# Substitutions in a nanobody against a Sphingobacteriaceae S4 domain protein

The starting design is a 124-residue nanobody (VHH) modeled against a helix and its neighboring loops in an RNA-binding S4 domain-containing protein from Sphingobacteriaceae. All structures and effects reported here are computed predictions, not measurements.

Target sequence: MQTFTLKGEFIQMIQLLKVMNWVEHGAMAQWVVEEGLVKYNGEVDLRKRLKVKVGDIVEFDGNKVKII

Starting design: EVQLVESGGGLVQPGGSLRLSCAASGFSISRVNTGWFRQAPGQEREFVALISRRDGSTDYSDSAKGRFTISRDNAKNTVYLQMNSLKPEDTGVYFCAAFYVRTGGGRMTPKFYWGQGTQVTVSS

Structure prediction before any mutation:
């Protein structure tokens, strides 16, 4: 499982997808969230600007990252 | 089977306008997300505008805001980019893109399609 070291209090979901390079183009991040392809702590979440924090787990397209 | 064909590019003077069209075939644009991207010589392809399939909401790059408008006509299966107040920095190849989810084998697979592009040149 990959890890992402958070430097602030949070990172927005669409920004996380972009920095992890999980989308072909950064602008696609909001589309993949809107289509229900992203799981937040095990459950599908449609919130594009969800504040992801230390301890959270995000999944997309067979990729999984823990925020540390 | 799936095709995106851009048209409407050309040579225009600074301050001018162009309307780009993206004719889709093999699928309905009402069921997919669509957008416009551009690529200048020697640079990476960059985001310009997008429109969401769900609610028709739009988003623009900072350079496009206030000057460009993305729209779609579902009856004509066509996506448009109206470009006003064009600048030399807008020069490049403009690509239409479509994004949708393909379901198969118990997985949801994102699919991203590009058109071949249309040249926009802004020069005096």

Residues are numbered sequentially along each chain, not by an antibody scheme. The binder's Asn33 (CDR1), Leu50 (CDR2) and Phe99 (CDR3) gather around target Trp31. Target Glu35 accepts a hydrogen bond from binder Asn33 and forms a salt bridge with binder Arg53. In CDR3, Val101 and Met108 rest against target Leu37, and Phe112 against target Glu24 and Met28. Framework residues Phe37, Arg45 and Phe47 meet the target around His25 and Ala27. Each step is made in, and compared with, the current lead, which is initially this design.

## Step 1: V101W

V101W seems, in the prediction, unfavorable to binding and is not kept. Val101 in CDR3 lies against target Glu35 and Leu37, whereas the tryptophan variant cannot be placed reliably on the target. The indole ring may be too bulky for a site that accommodates valine.

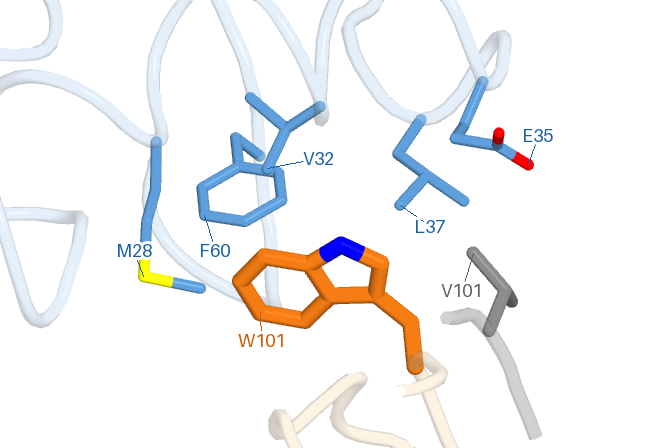
V101W near target Met28, Val32, Glu35, Leu37 and Phe60, with the old side chain gray, the new one orange and target residues blue. Each close-up shows one of several predicted models, with close polar atoms joined by dashes; the description keeps to bonds found in a majority of the models.

## Step 2: D59A

Modeling suggests that the binder loses affinity upon D59A, so aspartate stays. Asp59 in CDR2 only grazes target Gln30, and the position of the alanine variant is uncertain. So marginal a contact does not explain the loss.

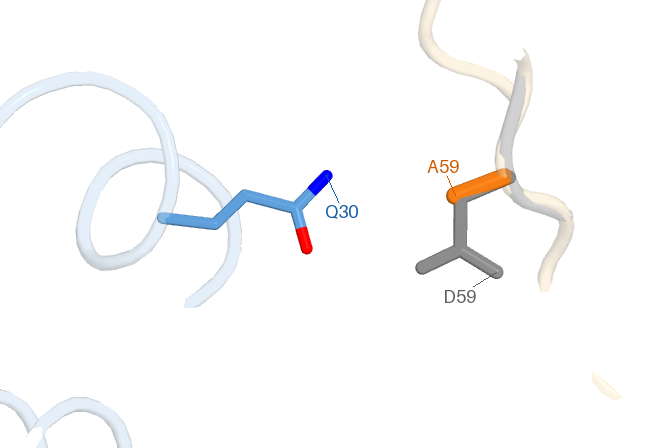
D59A beside target Gln30, with the variant superposed on the earlier design's pose.

## Step 3: F99L

Were the binder to take on F99L, the predicted result would be a large improvement in binding. Phe99 in CDR3 contacts target Trp31, Val32 and Glu35; leucine keeps the hydrophobic partners and gives up the glutamate. Elsewhere, binder Arg53 now lies along target Glu35, and binder Pro110 reaches target Phe60 and Asp61. The smaller side chain plausibly lets the surrounding loops settle closer. This variant becomes the current lead.

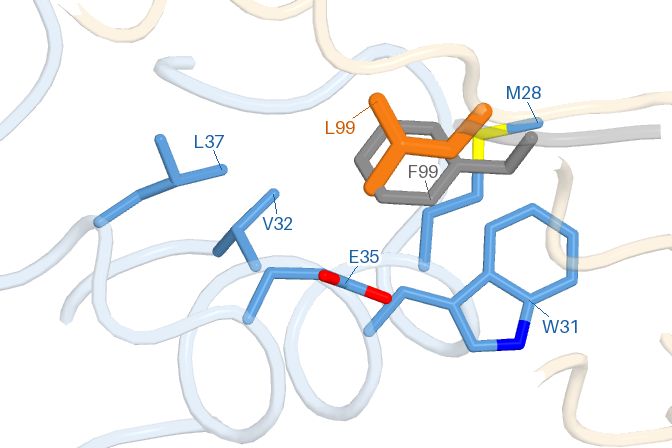
F99L among target Met28, Trp31, Val32, Glu35 and Leu37.

## Step 4: S52H

With S52H, the binder's modeled hold on the target loosens sharply, and the current lead stands. Ser52 in CDR2 makes only glancing contact with target Glu34, and the histidine variant has no well-defined binding mode. The ring may be hard to accommodate in this background, though the contacts do not establish a cause.

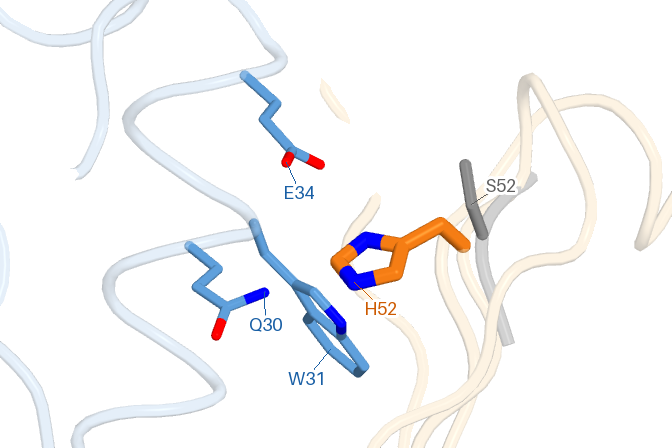
S52H near target Gln30, Trp31 and Glu34.

## Step 5: L99G

The L99G variant looks, by prediction, like a far worse binder than the current lead and is set aside. Glycine removes the CDR3 side chain that meets target Trp31 and Val32, and no dependable arrangement of the complex emerges. Lost hydrophobic burial and a more flexible backbone could both contribute.

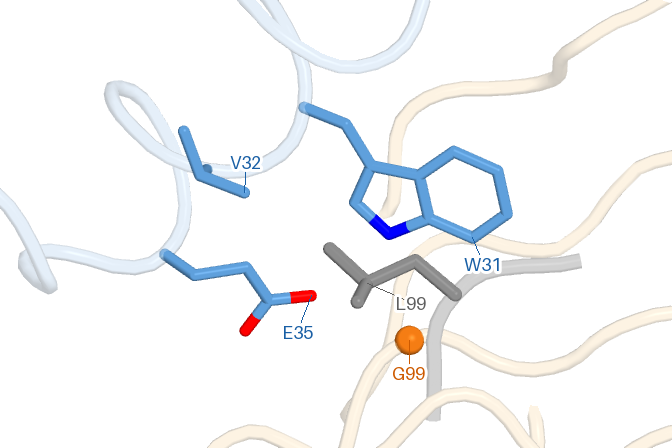
L99G beside target Trp31, Val32 and Glu35.

## Step 6: T34M

Swapping in T34M is expected to leave a much weaker binder, so it is not adopted. Thr34 in CDR1 just brushes target Trp31, and the methionine variant's placement is unresolved. A long side chain here may crowd the neighboring binder residues that receive the tryptophan.

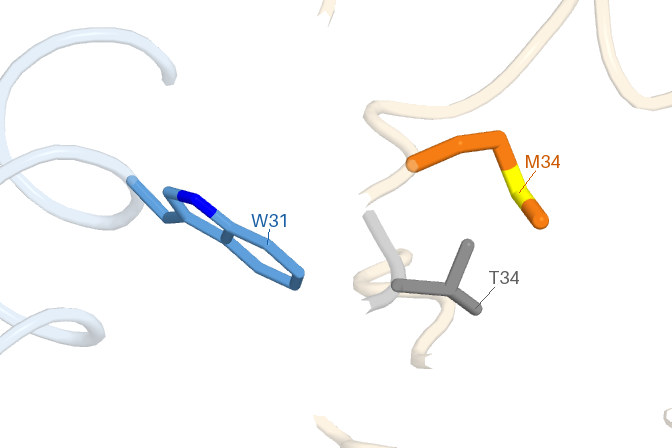
T34M next to target Trp31.

## Step 7: N33P, S52F and F112L

Together, N33P, S52F and F112L appear strongly unfavorable to predicted binding, and none is carried forward. In the current lead, Asn33 (CDR1) contacts target Trp31 and hydrogen-bonds to Glu35, Ser52 (CDR2) skims target Glu34, and Phe112 (CDR3) covers target Glu24, Met28 and Val32. The variant cannot be positioned with confidence. Proline cannot donate the hydrogen bond, phenylalanine adds bulk and leucine offers less surface, but the loss cannot be assigned to any one substitution.

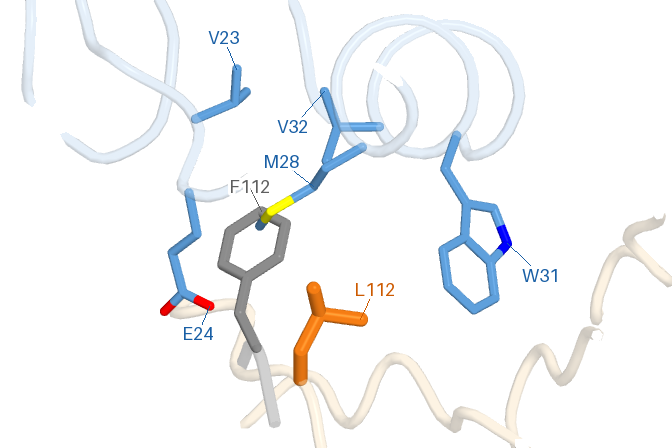
F112L among target Val23, Glu24, Met28, Trp31 and Val32.

## Step 8: P110Y

Modeling indicates that the binder loses a great deal of affinity upon P110Y, and proline is retained. Pro110 in CDR3 sits against target Leu37, Phe60 and Asp61. Tyrosine keeps these partners and adds a hydrogen bond to Asp61, so the contacts do not account for the result. Proline's restricted backbone may help to shape the loop.

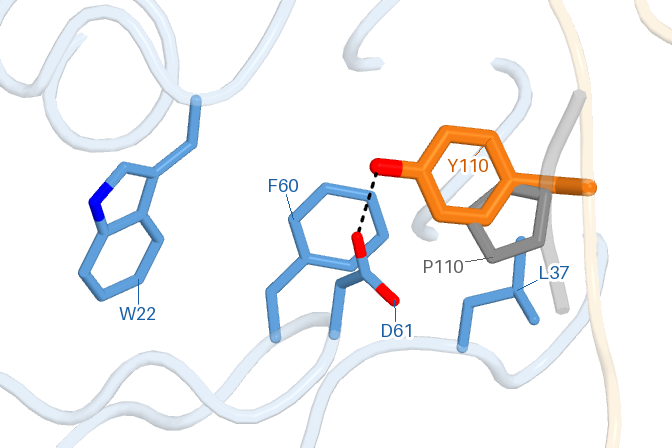
P110Y near target Trp22, Leu37, Phe60 and Asp61.

## Step 9: T34S

Were the current lead to acquire T34S, the computed result would be improved binding. Serine, like threonine, makes only faint contact with target Trp31 from CDR1, and a salt bridge between binder Arg54 and target Glu35 disappears. Neither observation explains the gain. Removing a methyl group may relieve crowding, which would also fit the result with methionine. T34S joins F99L in the current lead.

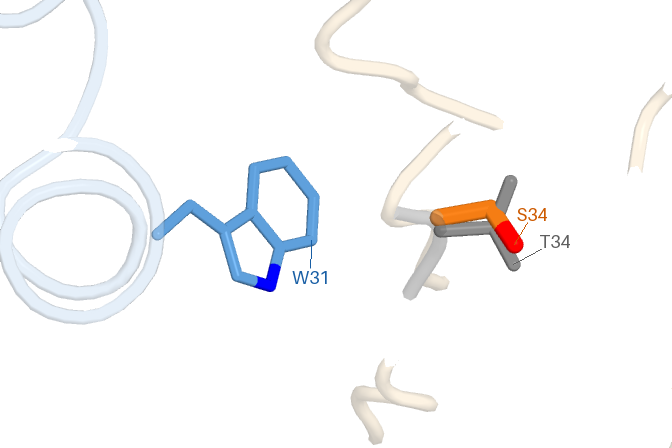
T34S next to target Trp31.

## Step 10: S52H

With S52H, now in the Ser34 background, the predicted hold on the target loosens, and the substitution is not kept. Where binder Ser52 scarcely reaches target Glu34, histidine hydrogen-bonds to it and leans on target Gln30. Binder Leu50, however, parts from target Ala27, suggesting that the new contacts come at a cost to the fit nearby.

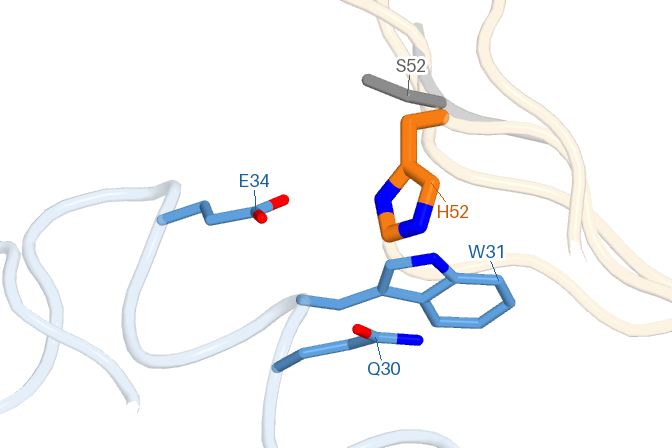
S52H beside target Gln30, Trp31 and Glu34.

## Step 11: V101N

As modeled, the V101N variant looks like a much worse binder than the current lead, which keeps valine. This CDR3 position still touches target Leu37 and trades its packing against target Glu35 for a hydrogen bond, while binder Leu50 loses target Ala27. The bond probably fails to repay the cost of stripping water from an amide beside a hydrophobic residue.

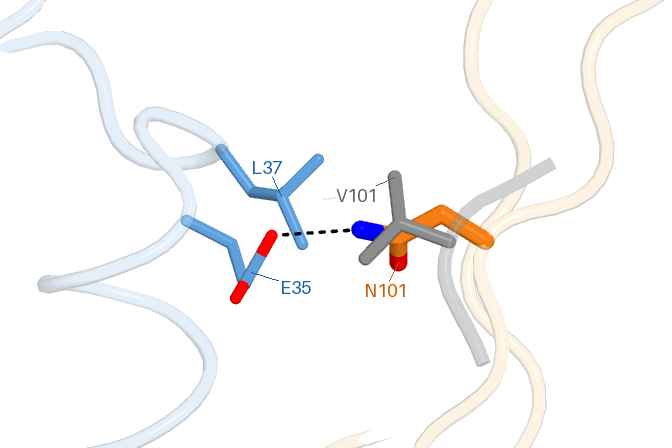
V101N near target Glu35 and Leu37.

## Step 12: L99I

Swapping in L99I is predicted to weaken binding greatly, so leucine remains. Binder Leu99 fits against target Trp31 and Val32, but the isoleucine variant yields no trustworthy complex. The two residues match in size and are similarly hydrophobic, which points to shape: isoleucine branches closer to the backbone and may not fit the same space.

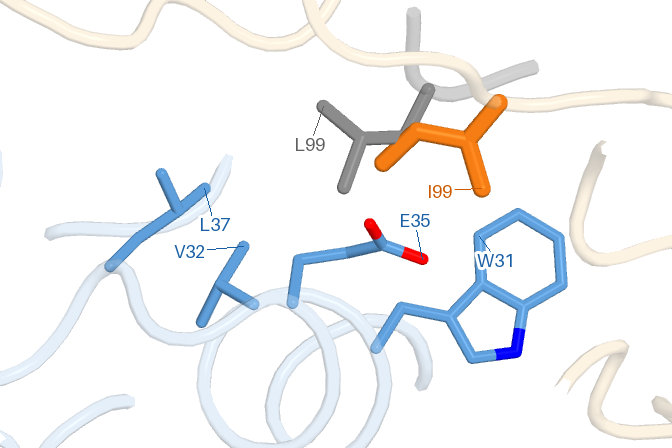
L99I among target Trp31, Val32, Glu35 and Leu37.

## Step 13: L99F

L99F, a return to the starting residue, seems highly unfavorable to modeled binding and is dropped. Phenylalanine keeps leucine's contacts with target Trp31 and Val32 and extends to Glu35 and Leu37. Touching more of the target need not mean fitting it better, and the comparison agrees with step 3 in suggesting that the ring is oversized here.

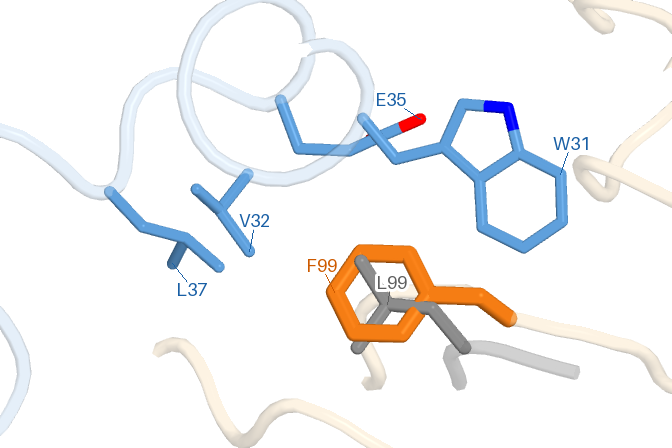
L99F among target Trp31, Val32, Glu35 and Leu37.

## Step 14: N33L

Modeling suggests a large loss of affinity upon N33L, and asparagine is kept in CDR1. Leucine lies against target Trp31, Glu34 and Glu35 but cannot make asparagine's hydrogen bond to Glu35. Binder Phe37 and Arg45 lose target His25, with Phe37 gaining target Trp31, and binder Phe47 moves from target Ala27 to Gln30. Binder Asp59 also gains a salt bridge to target Lys48. These shifts suggest that Asn33 helps to orient the whole nanobody.

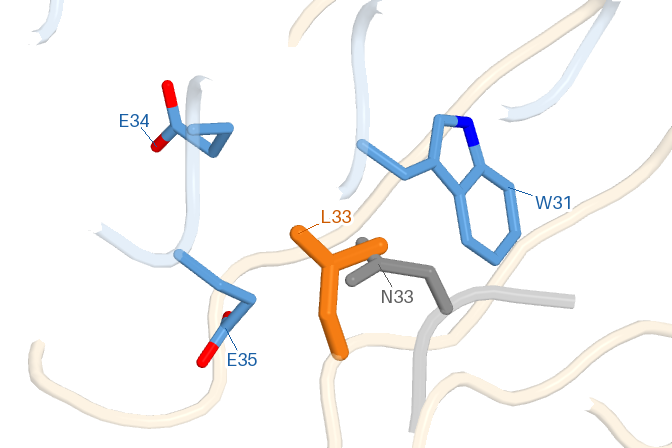
N33L near target Trp31, Glu34 and Glu35.

## Step 15: P110A

Were the binder to take on P110A, the expected result would be a severe loss of binding, so the current lead is unchanged. Of proline's contacts with target Leu37, Phe60 and Asp61, alanine retains only a light touch on Leu37, and binder Leu50 separates from target Ala27. Since both a larger and a smaller replacement fare poorly, proline probably supplies a particular CDR3 geometry as well as surface.

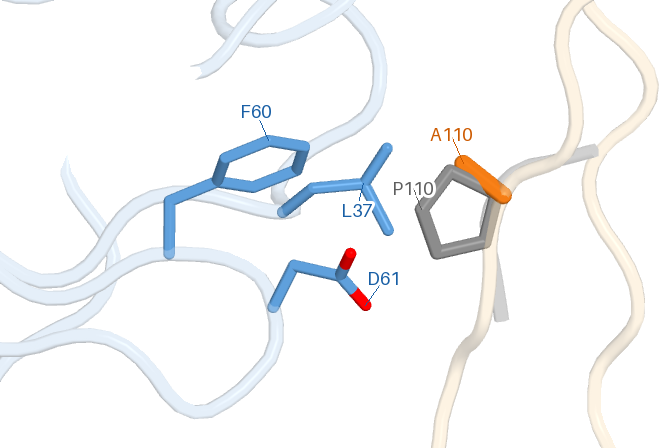
P110A beside target Leu37, Phe60 and Asp61.

## Step 16: S52H, M108R and K111E

With S52H, M108R and K111E, the binder's predicted hold on the target tightens, and all three enter the current lead. His52 in CDR2 replaces serine's marginal contact with packing against target Gln30 and Glu34 and a hydrogen bond to the latter. Arg108 in CDR3 preserves methionine's contact with target Leu37 and adds both a salt bridge to target Glu35 and a hydrogen bond to its backbone. Binder position 111 has no persistent target contact as either lysine or glutamate.

Arginine's aliphatic stem and cationic tip plausibly suit a leucine beside a glutamate. However, neither M108R nor K111E is tested separately, and S52H alone is unfavorable in steps 4 and 10, so the gain can be credited only to the combination.

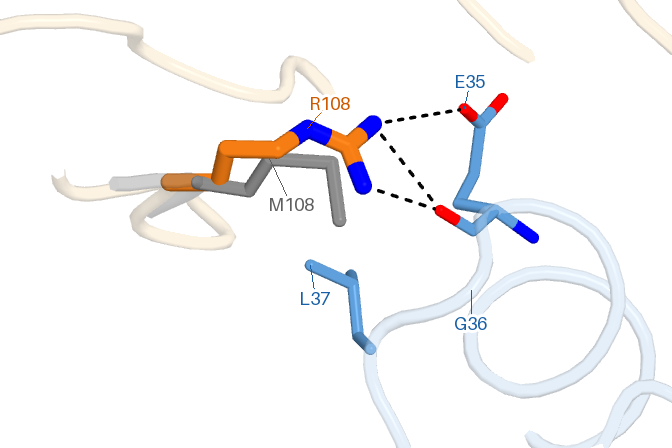
M108R near target Glu35, Gly36 and Leu37.

## The design with T34S, S52H, F99L, M108R and K111E

The variant from step 16 ranks highest overall. It is predicted to bind far better than the starting design, and its interface is modeled with confidence.

Final design: EVQLVESGGGLVQPGGSLRLSCAASGFSISRVNSGWFRQAPGQEREFVALIHRRDGSTDYSDSAKGRFTISRDNAKNTVYLQMNSLKPEDTGVYFCAALYVRTGGGRRTPEFYWGQGTQVTVSS

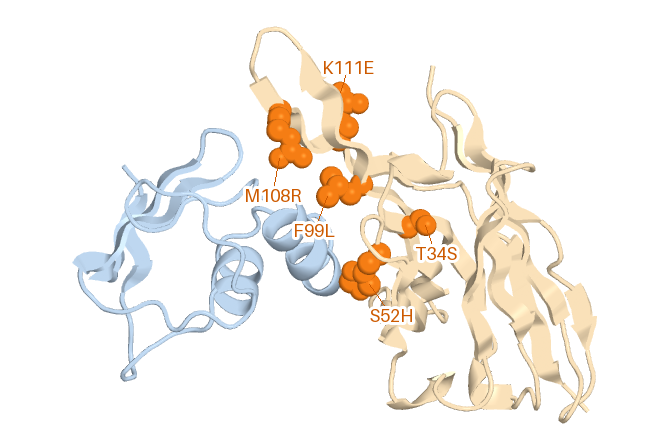
The whole final complex, with the target pale blue, the binder pale orange and side chains that differ from the start shown as orange spheres.

The predictions favor a binder that fits closely around the target's hydrophobic residues while offering polar partners to its glutamates. Against target Trp31 and Val32, binder position 99 prefers leucine to phenylalanine, isoleucine or glycine, and position 34 does best as a small serine. Around target Leu37, the favored binder residues are a compact, nonpolar Val101 and a rigid Pro110, which also reaches target Phe60 and Asp61. The binder's aromatic Phe37, Phe47, Phe112 and Trp114 cover the target from Glu24 to Met28, although none is varied alone.

Target Glu35 is the polar center, engaged by the binder's hydrogen-bonding Asn33 and cationic Arg53 and Arg108. Binder His52 and Arg54 bond to target Glu34, but the histidine is favored only in combination with Arg108 and Glu111. In the binder, the predictions argue against bulk at 34 or 101, an amide at 101, a hydrophobic replacement for Asn33 and the loss of Pro110, even where a substitution adds contacts.